# Editing a nanobody against a NERD domain-containing protein

The starting design is a 118-residue nanobody (VHH) modelled against a NERD domain-containing protein from Actinomycetes, or possibly one domain of it. All structures and binding outcomes here are computational predictions, not measurements. Numbering is sequential along each chain, rather than by an antibody scheme.

Target: MGVRDRPDGKRSANGKSYDPERLFLPPDDDLAPNRPGETLRARLDASGAGRFGLAVARLLGRRPVEDVWRRALAAEQCVGAALEELTGGGWEVVHSVVLPGDAVIPHLLIGPGGVFGIAALPGRRARVHVGETLVRLSRERQPWPHVRQVRHDSARASLVLSRGCGFLVQVRPVLVFVGAESVEVAPALEDVRVLRDTEVAGLGATAGELHPQRADRVHTVARNRRVWLWA

Starting design: QVQLVESGGGLVRPGGSLRLSCAASGSSSRIEDAGWYRQAPGKQRELVARIFGDGLPLYADSVKGRFTISRDNAKNAVYLQMNSLKPEDTAVYYCNANIDEPDFELYWGQGTQVTVSS

Predicted structure:
């Protein structure tokens, strides 16, 4: 059945409210307190793989999925910390924005230079090639769809934030590699910004895209967990 | 396989008009939300206009008053009427659409060139 909840603040068909005009956010609905890597930290805690389980897996020569998550968490924490250095002066960051289908925008940076959807990735001391849709690391056989994913998630975020704000909001996709040996970007890739972790602070020097009132409105909408349920 | 096919681009003088079309082919599923992005050489892709499922249109400030986005649900298509074109509007224009299936699916067109030049 094609029933779709309306973006005009009316209640959904299942009785859950969506109301972007609420005067306050209950604590459980406010994303502003999220720490970098909040979702990945929760996954690690729920998995039950502590230091003992990880040590046993390493003894057996296995690489548990938790090692992958720990590397991803470290990358998100590194980039998140750099982004938090930008707060003030008109910039705000919202970490770990969960979208339907278990997708997550690790960092949403909002300020005078615009709105950025930022995915932090471990570079693993590899030579990284960033193509039009895929990322390849020199020591891995399988490419990763990180370009496609950040492009897609930023487009979803643009939709959600535009609805909630009542003016167009473009979320610009950014990939950040932490600890890569080198990063080579395909010349045809023109819509996704690719940075190394040492370049993240440069986003704070951008301006002229959002007036303070609009940036504040975007931040108010973006921190409301319920706004993202309809992405 | 859903494909978004843009058409209507071309060369036009400043002050002229063009109408872009974006139609979904290869699916019976309807366009739920759609928009137009544009990208000039050496610049980042920018969102120009979007029309939502209820027909609400939103525009970038740079095109407000000059561009009109509309939809035709029977043809499963979205249109961008571009009036009072300026050289700054020169770009490849891409359709982006969310298709109404059990999961939201976002699709991009291949782009259509618009050139505004004397």

The binder's CDRs lie against a target helix. Binder Asp33, Arg50 and Phe52 meet target Leu159, and Asp33 forms a salt bridge with target Arg163. Binder Leu106 rests on target His152, Ala155 and Arg156, while binder Leu58 covers target Ser162 and the loop from Gly166 to Leu168.

The framework also takes part. Binder Arg45 and Leu47 make backbone hydrogen bonds along the target's Gln170 to Arg172 stretch, and binder Gln39 hydrogen-bonds to target Glu190. Salt bridges join binder Arg45 to target Asp191 and binder Asp61 to target Arg214.

Every edit is to the binder. Each variant is made from and compared with the current lead, initially the starting design.

## N98D and L106V

In CDR3, Asn98 grazes target Leu159, and Leu106 lies against target His152, Ala155 and Arg156. Editing both is predicted to be severely damaging, and the variant has no reliable pose. Valine may be too short to cover the helix, or aspartate may be poorly suited to a hydrophobic neighbor.

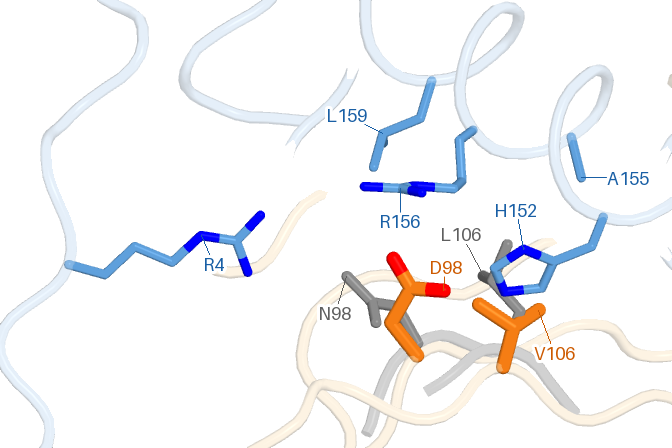
N98D and L106V laid onto the lead's pose near target His152, Ala155, Arg156 and Leu159, with old side chains gray, new ones orange and target residues blue. The close-ups each come from a single predicted structure, whose polar contacts are dashed; a bond that most other predictions lack is treated as absent in the text.

## D33N and L106F

Asp33 in CDR1 contacts target Leu159 and pairs with target Arg163, while Leu106 sits on the same helix. Predicted affinity falls sharply, with no dependable placement of the binder. Asparagine cannot form the salt bridge and phenylalanine may crowd the helix, but the two effects cannot be separated.

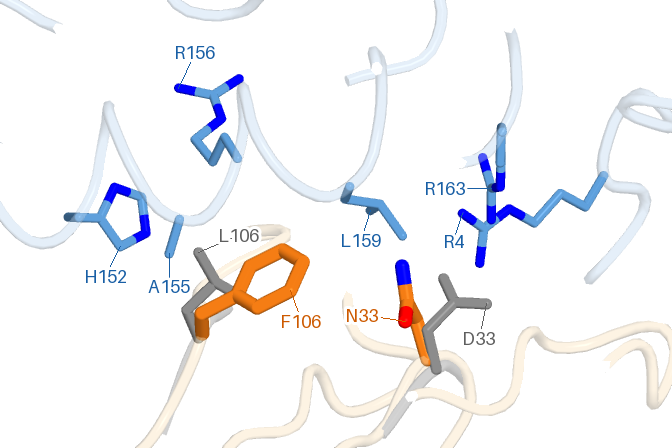
D33N and L106F laid onto the lead's pose near target His152, Arg156, Leu159 and Arg163.

## D33Q and R50Y

This variant replaces Asp33, the partner of target Arg163, and Arg50 in CDR2, which touches target Leu159. The pair is predicted to be advantageous, and the variant becomes the current lead.

Tyr50 keeps the Leu159 contact, whereas Gln33 only brushes that residue. Binder Asp54 takes over the salt bridge to Arg163. A neutral ring plausibly suits a leucine flanked by target arginines better than another positive charge does, though neither edit is tested alone.

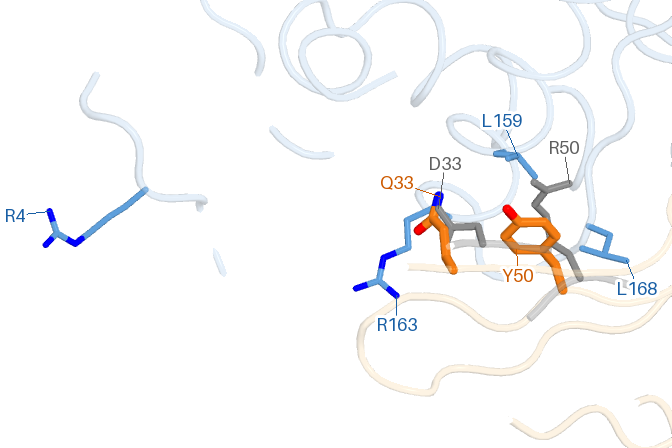
D33Q and R50Y with target Leu159, Arg163 and Leu168.

## Q33D, Y59L and F104Y

All three outgoing residues make marginal contacts: Gln33 with target Leu159, Tyr59 with target Leu168, and Phe104 with target Trp230. Predicted affinity rises, and all three edits are carried forward.

The restored Asp33 rests against Leu159, Leu59 remains peripheral, and Tyr104 skims target Arg4 and Ala231. Binder Tyr50 now also reaches target Ser158, Ser162 and Leu168. This closer seating may underlie the gain, which cannot be assigned to one edit.

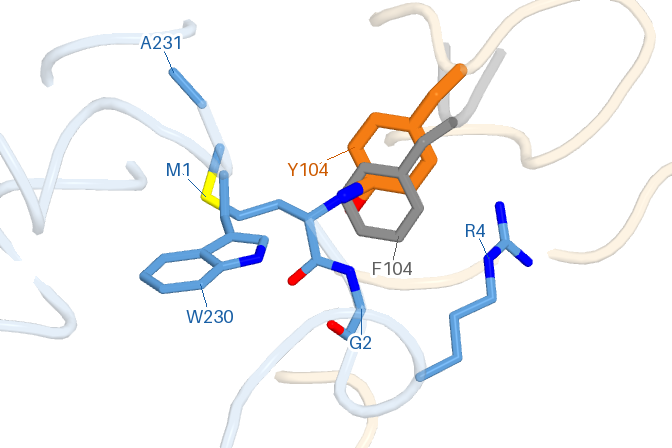
F104Y with target Arg4, Trp230 and Ala231.

## G53S, D54N and L59F

Within CDR2, Gly53 has no persistent target contact, Asp54 pairs with target Arg163, and Leu59 lightly touches target Leu168. Together the edits are predicted to be highly damaging, leaving the binding mode unresolved. Loss of the Asp54 charge is a plausible cause, and replacing glycine may also restrict the loop's backbone.

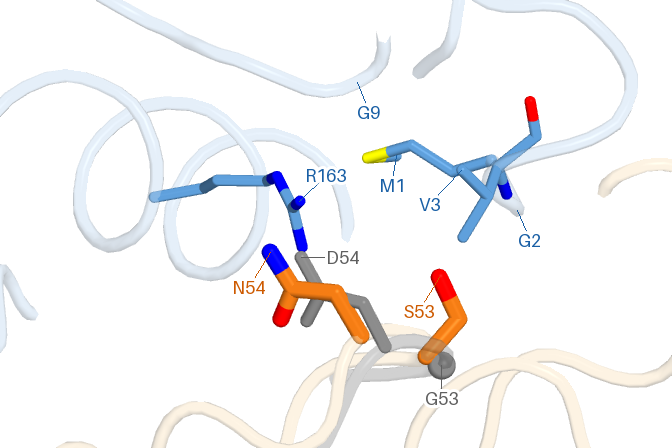
G53S and D54N laid onto the lead's pose near target Val3, Gly9 and Arg163.

## F52W, L59N and D100S

Phe52 covers target Leu159, Ser162 and Arg163, while Leu59 and Asp100 just reach target Leu168 and Arg4, respectively. A large fall in predicted affinity follows.

Trp52 keeps Arg163 but trades its other helix contacts for target Ala13, Asn14 and Gly15. Asn59 stays marginal, and Ser100 makes no lasting contact. Binder Tyr50 exchanges target Ser158 for Arg163, and binder Gln39 loses a hydrogen bond to target Glu190 as binder Gly42 gains one. The larger ring may not fit where phenylalanine sits.

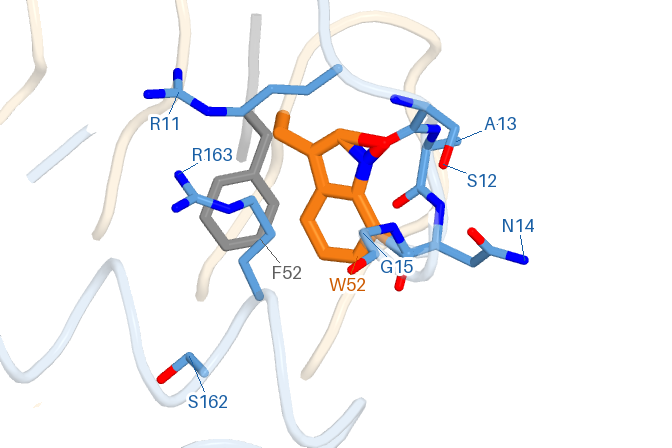
F52W with target Ala13, Asn14, Gly15, Ser162 and Arg163.

## L106I

In the current lead, Leu106 lies against target Ala155 and Arg156. Its replacement by isoleucine is predicted to be advantageous, making this variant the new lead.

Ile106 keeps those contacts and also meets target His152, with which it forms a backbone hydrogen bond. Because the edit stands alone, the gain belongs to this position. Isoleucine retains leucine's size but branches closer to the backbone, which may seat CDR3 better on the helix.

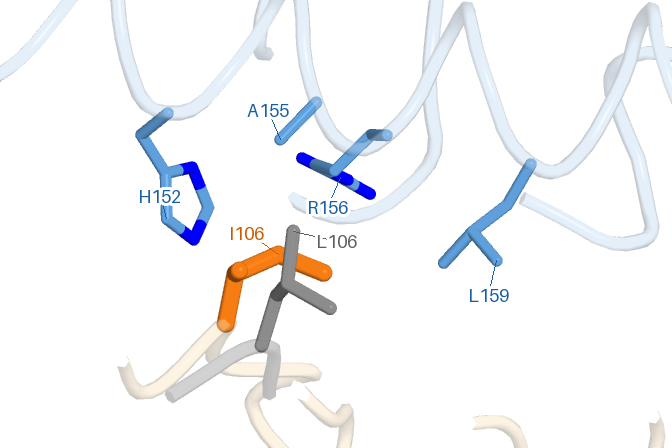
L106I with target His152, Ala155, Arg156 and Leu159.

## Y50R and Y104V

Tyr50 spans target Ser158, Leu159, Ser162 and Leu168, and Tyr104 now leans on target Arg156. Predicted affinity falls steeply when both are replaced.

The pose shifts, and Arg50 retains only Leu159. Val104 still touches Arg156, but binder Phe52 loses its contact with Leu159. Reduced aromatic coverage of the helix is a likely explanation.

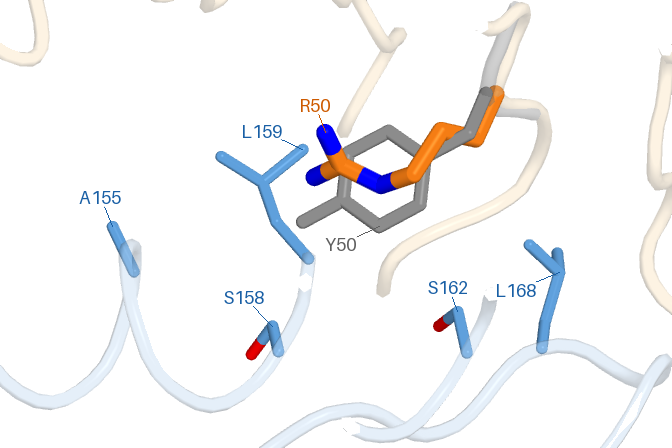
Y50R with target Ser158, Leu159, Ser162 and Leu168.

## D54Y, Y104W and E105L

Asp54 pairs with target Arg163, Tyr104 contacts target Arg156, and Glu105 grazes target His152. The combination is predicted to be very damaging, and no trustworthy pose emerges. Removing two acidic side chains probably weakens attraction to this arginine-rich surface, and the added bulk may contribute.

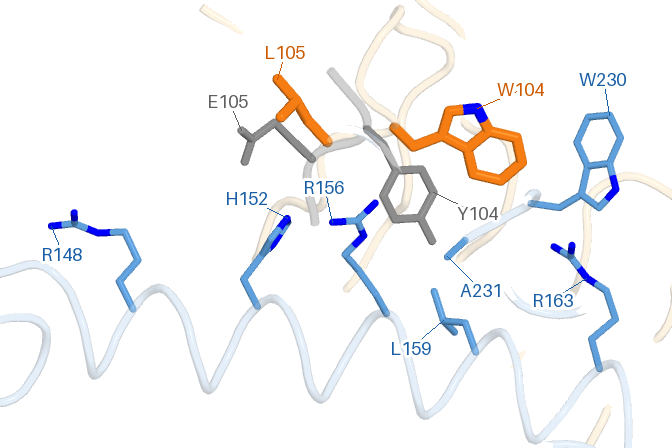
Y104W and E105L with target His152, Arg156, Trp230 and Ala231.

## Y50R, L59Y and Y104F

These edits restore the starting residues at Tyr50, which bridges the target's helix and Leu168, at Leu59, on the edge of that leucine, and at Tyr104, beside target Arg156. Predicted affinity falls far below the lead's, and the binder's position is uncertain. Losing the broad Tyr50 contact may matter, but the starting design docks with these same residues, so contacts alone do not explain so large a loss.

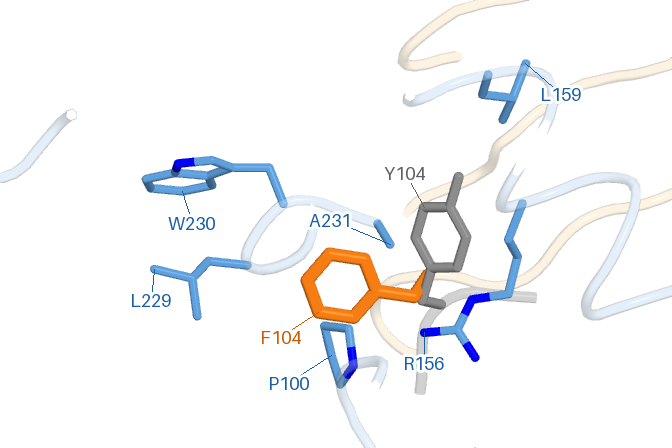
Y104F with target Arg156, Leu159, Trp230 and Ala231.

## Y50R, D54N and Y104F

Tyr50 covers the area around target Leu159, Asp54 pairs with target Arg163, and Tyr104 touches target Arg156. The model predicts severe damage and cannot place the binder with confidence. Adding a positive charge while removing a negative one is probably unfavorable beside these target arginines.

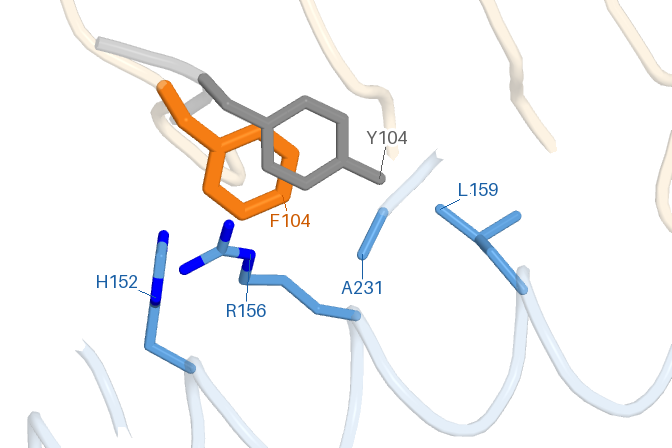
Y104F laid onto the lead's pose near target His152, Arg156 and Leu159.

## L58R, N98L and Y104L

Leu58 fits against target Ser162, Gly166, Phe167 and Leu168. Asn98 is at the fringe of target Leu159, and Tyr104 meets target Arg156. The variant shows a large fall in predicted affinity and lacks a credible pose. Arginine at 58 would put a charge on a largely nonpolar patch, although the CDR3 edits may share responsibility.

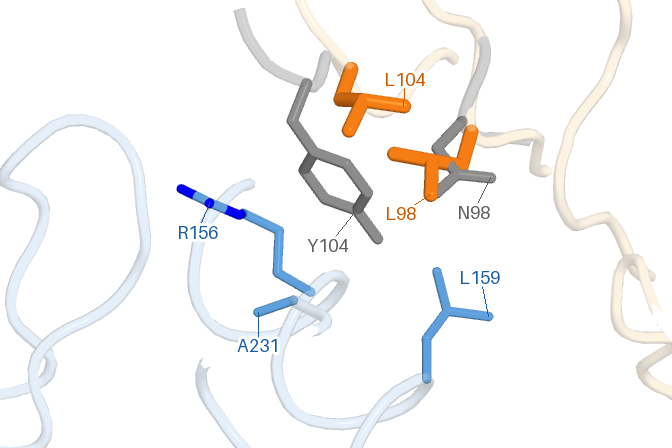
N98L and Y104L laid onto the lead's pose near target Arg156, Leu159 and Ala231.

## Y50K, F52N and E105K

Tyr50 and Phe52 jointly cover target Leu159 and Ser162, while Glu105 lightly contacts target His152. Replacing all three is predicted to be strongly damaging, with no well-defined complex. Both rings are gone and the binder is more positive, which likely harms packing and charge complementarity together.

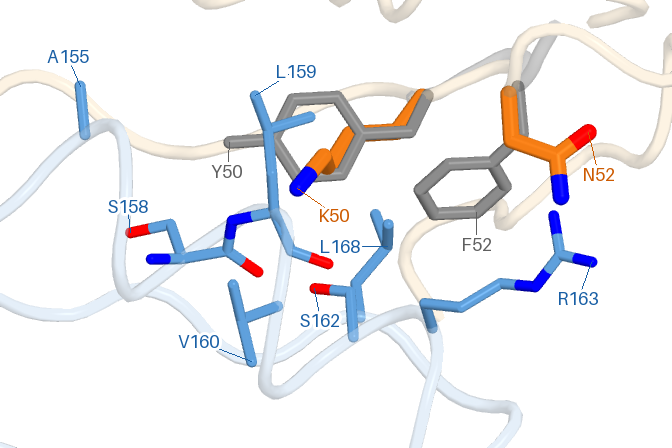
Y50K and F52N laid onto the lead's pose near target Leu159, Ser162, Arg163 and Leu168.

## F52Q and Y104W

Phe52 sits over target Leu159, Ser162 and Arg163, and Tyr104 lies beside target Arg156. Here predicted affinity falls markedly.

The binder moves. Gln52 keeps only Arg163, and Trp104 leaves Arg156 for target Arg4, Trp230 and Ala231. Binder Asp33 loses target Leu159, binder Tyr50 loses target Ser158, and the salt bridge from binder Asp61 to target Arg214 breaks. New contacts from Tyr50 to Arg163 and from binder Trp108 to target Ala155 apparently do not compensate for the disturbed central packing.

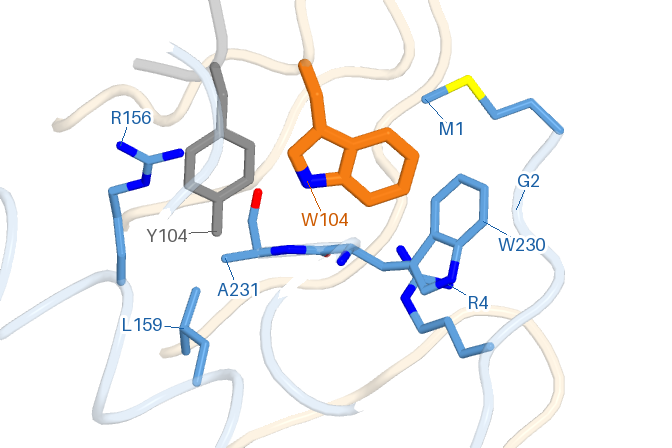
Y104W with target Arg4, Arg156, Trp230 and Ala231.

## D33T and L59A

Asp33 rests on target Leu159, and Leu59 skims target Leu168. The two edits are predicted to be damaging, though not drastically.

Thr33 and Ala59 preserve those contacts, but binder Phe52 loses target Leu159. The cost may therefore be indirect, arising from how these positions support the neighboring ring.

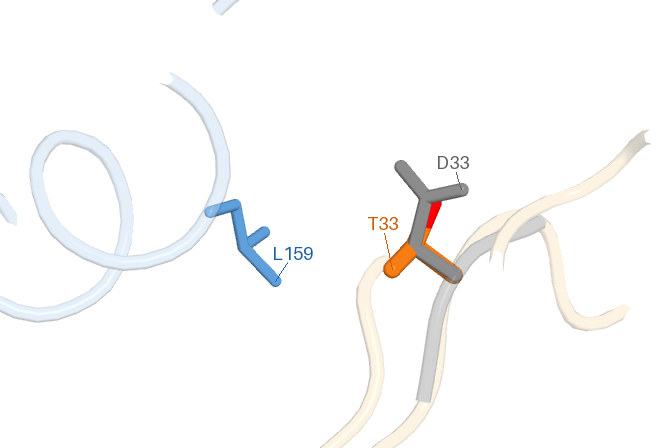
D33T with target Leu159.

## Y50R, L56F and I99V

Tyr50 contacts target Ser158, Leu159, Ser162 and Leu168, whereas Leu56 and Ile99 have no consistent target partner. Predicted affinity falls heavily, and the pose cannot be established. Y50R is the likeliest cause, since it alone alters a direct contact, but the other edits could affect loop shape.

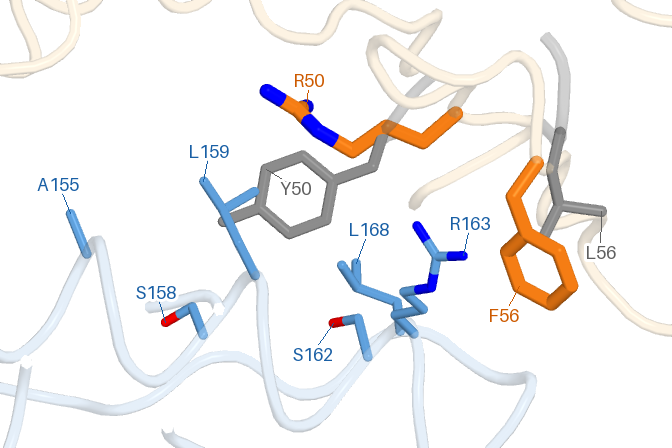
Y50R and L56F with target Ser158, Leu159, Ser162, Arg163 and Leu168.

## The resulting design

The best design overall is the L106I variant, which differs from the start by R50Y, Y59L, F104Y and L106I. Its predicted affinity is far higher than the starting design's, and its interface is modelled with confidence.

Final design: QVQLVESGGGLVRPGGSLRLSCAASGSSSRIEDAGWYRQAPGKQRELVAYIFGDGLPLLADSVKGRFTISRDNAKNAVYLQMNSLKPEDTAVYYCNANIDEPDYEIYWGQGTQVTVSS

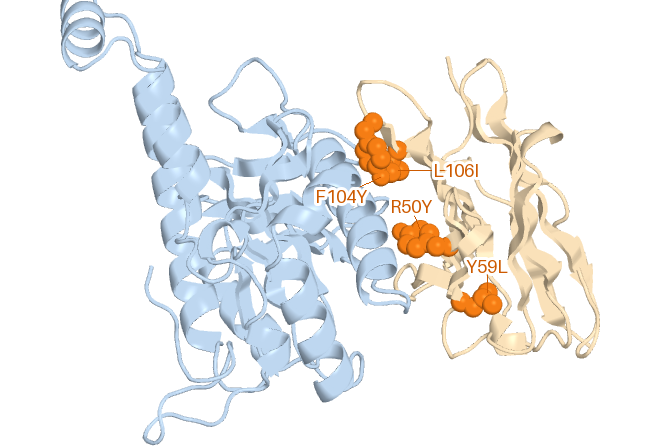
The whole final complex, with the target pale blue, the binder pale orange and side chains that differ from the start as orange spheres.

## What this target wants from a binder

The predictions favor close coverage of the target helix from His152 to Arg163 and the adjoining loop. On the binder, this means tyrosine at 50 and phenylalanine at 52 over target Leu159, leucine at 58 against target Leu168, and isoleucine at 106 beside target His152 and Ala155. Binder Tyr104 adds contact with target Arg156, while position 59 stays peripheral.

Acidic residues appear to suit this basic surface. The favored design keeps binder Asp54 paired with target Arg163, binder Asp61 with target Arg214, and binder Asp33 beside target Leu159. Binder Gln39, Arg45 and Leu47 anchor the framework along target Gln170 to Arg172 and at target Glu190 and Asp191, although these positions are never varied.

The predictions disfavor variants with a positive charge at binder 50 or 58, a neutral residue at 54, a polar or larger side chain at 52, or a smaller or aromatic one at 106. These cautions come from combined edits and remain inferences, as only L106I is assessed alone.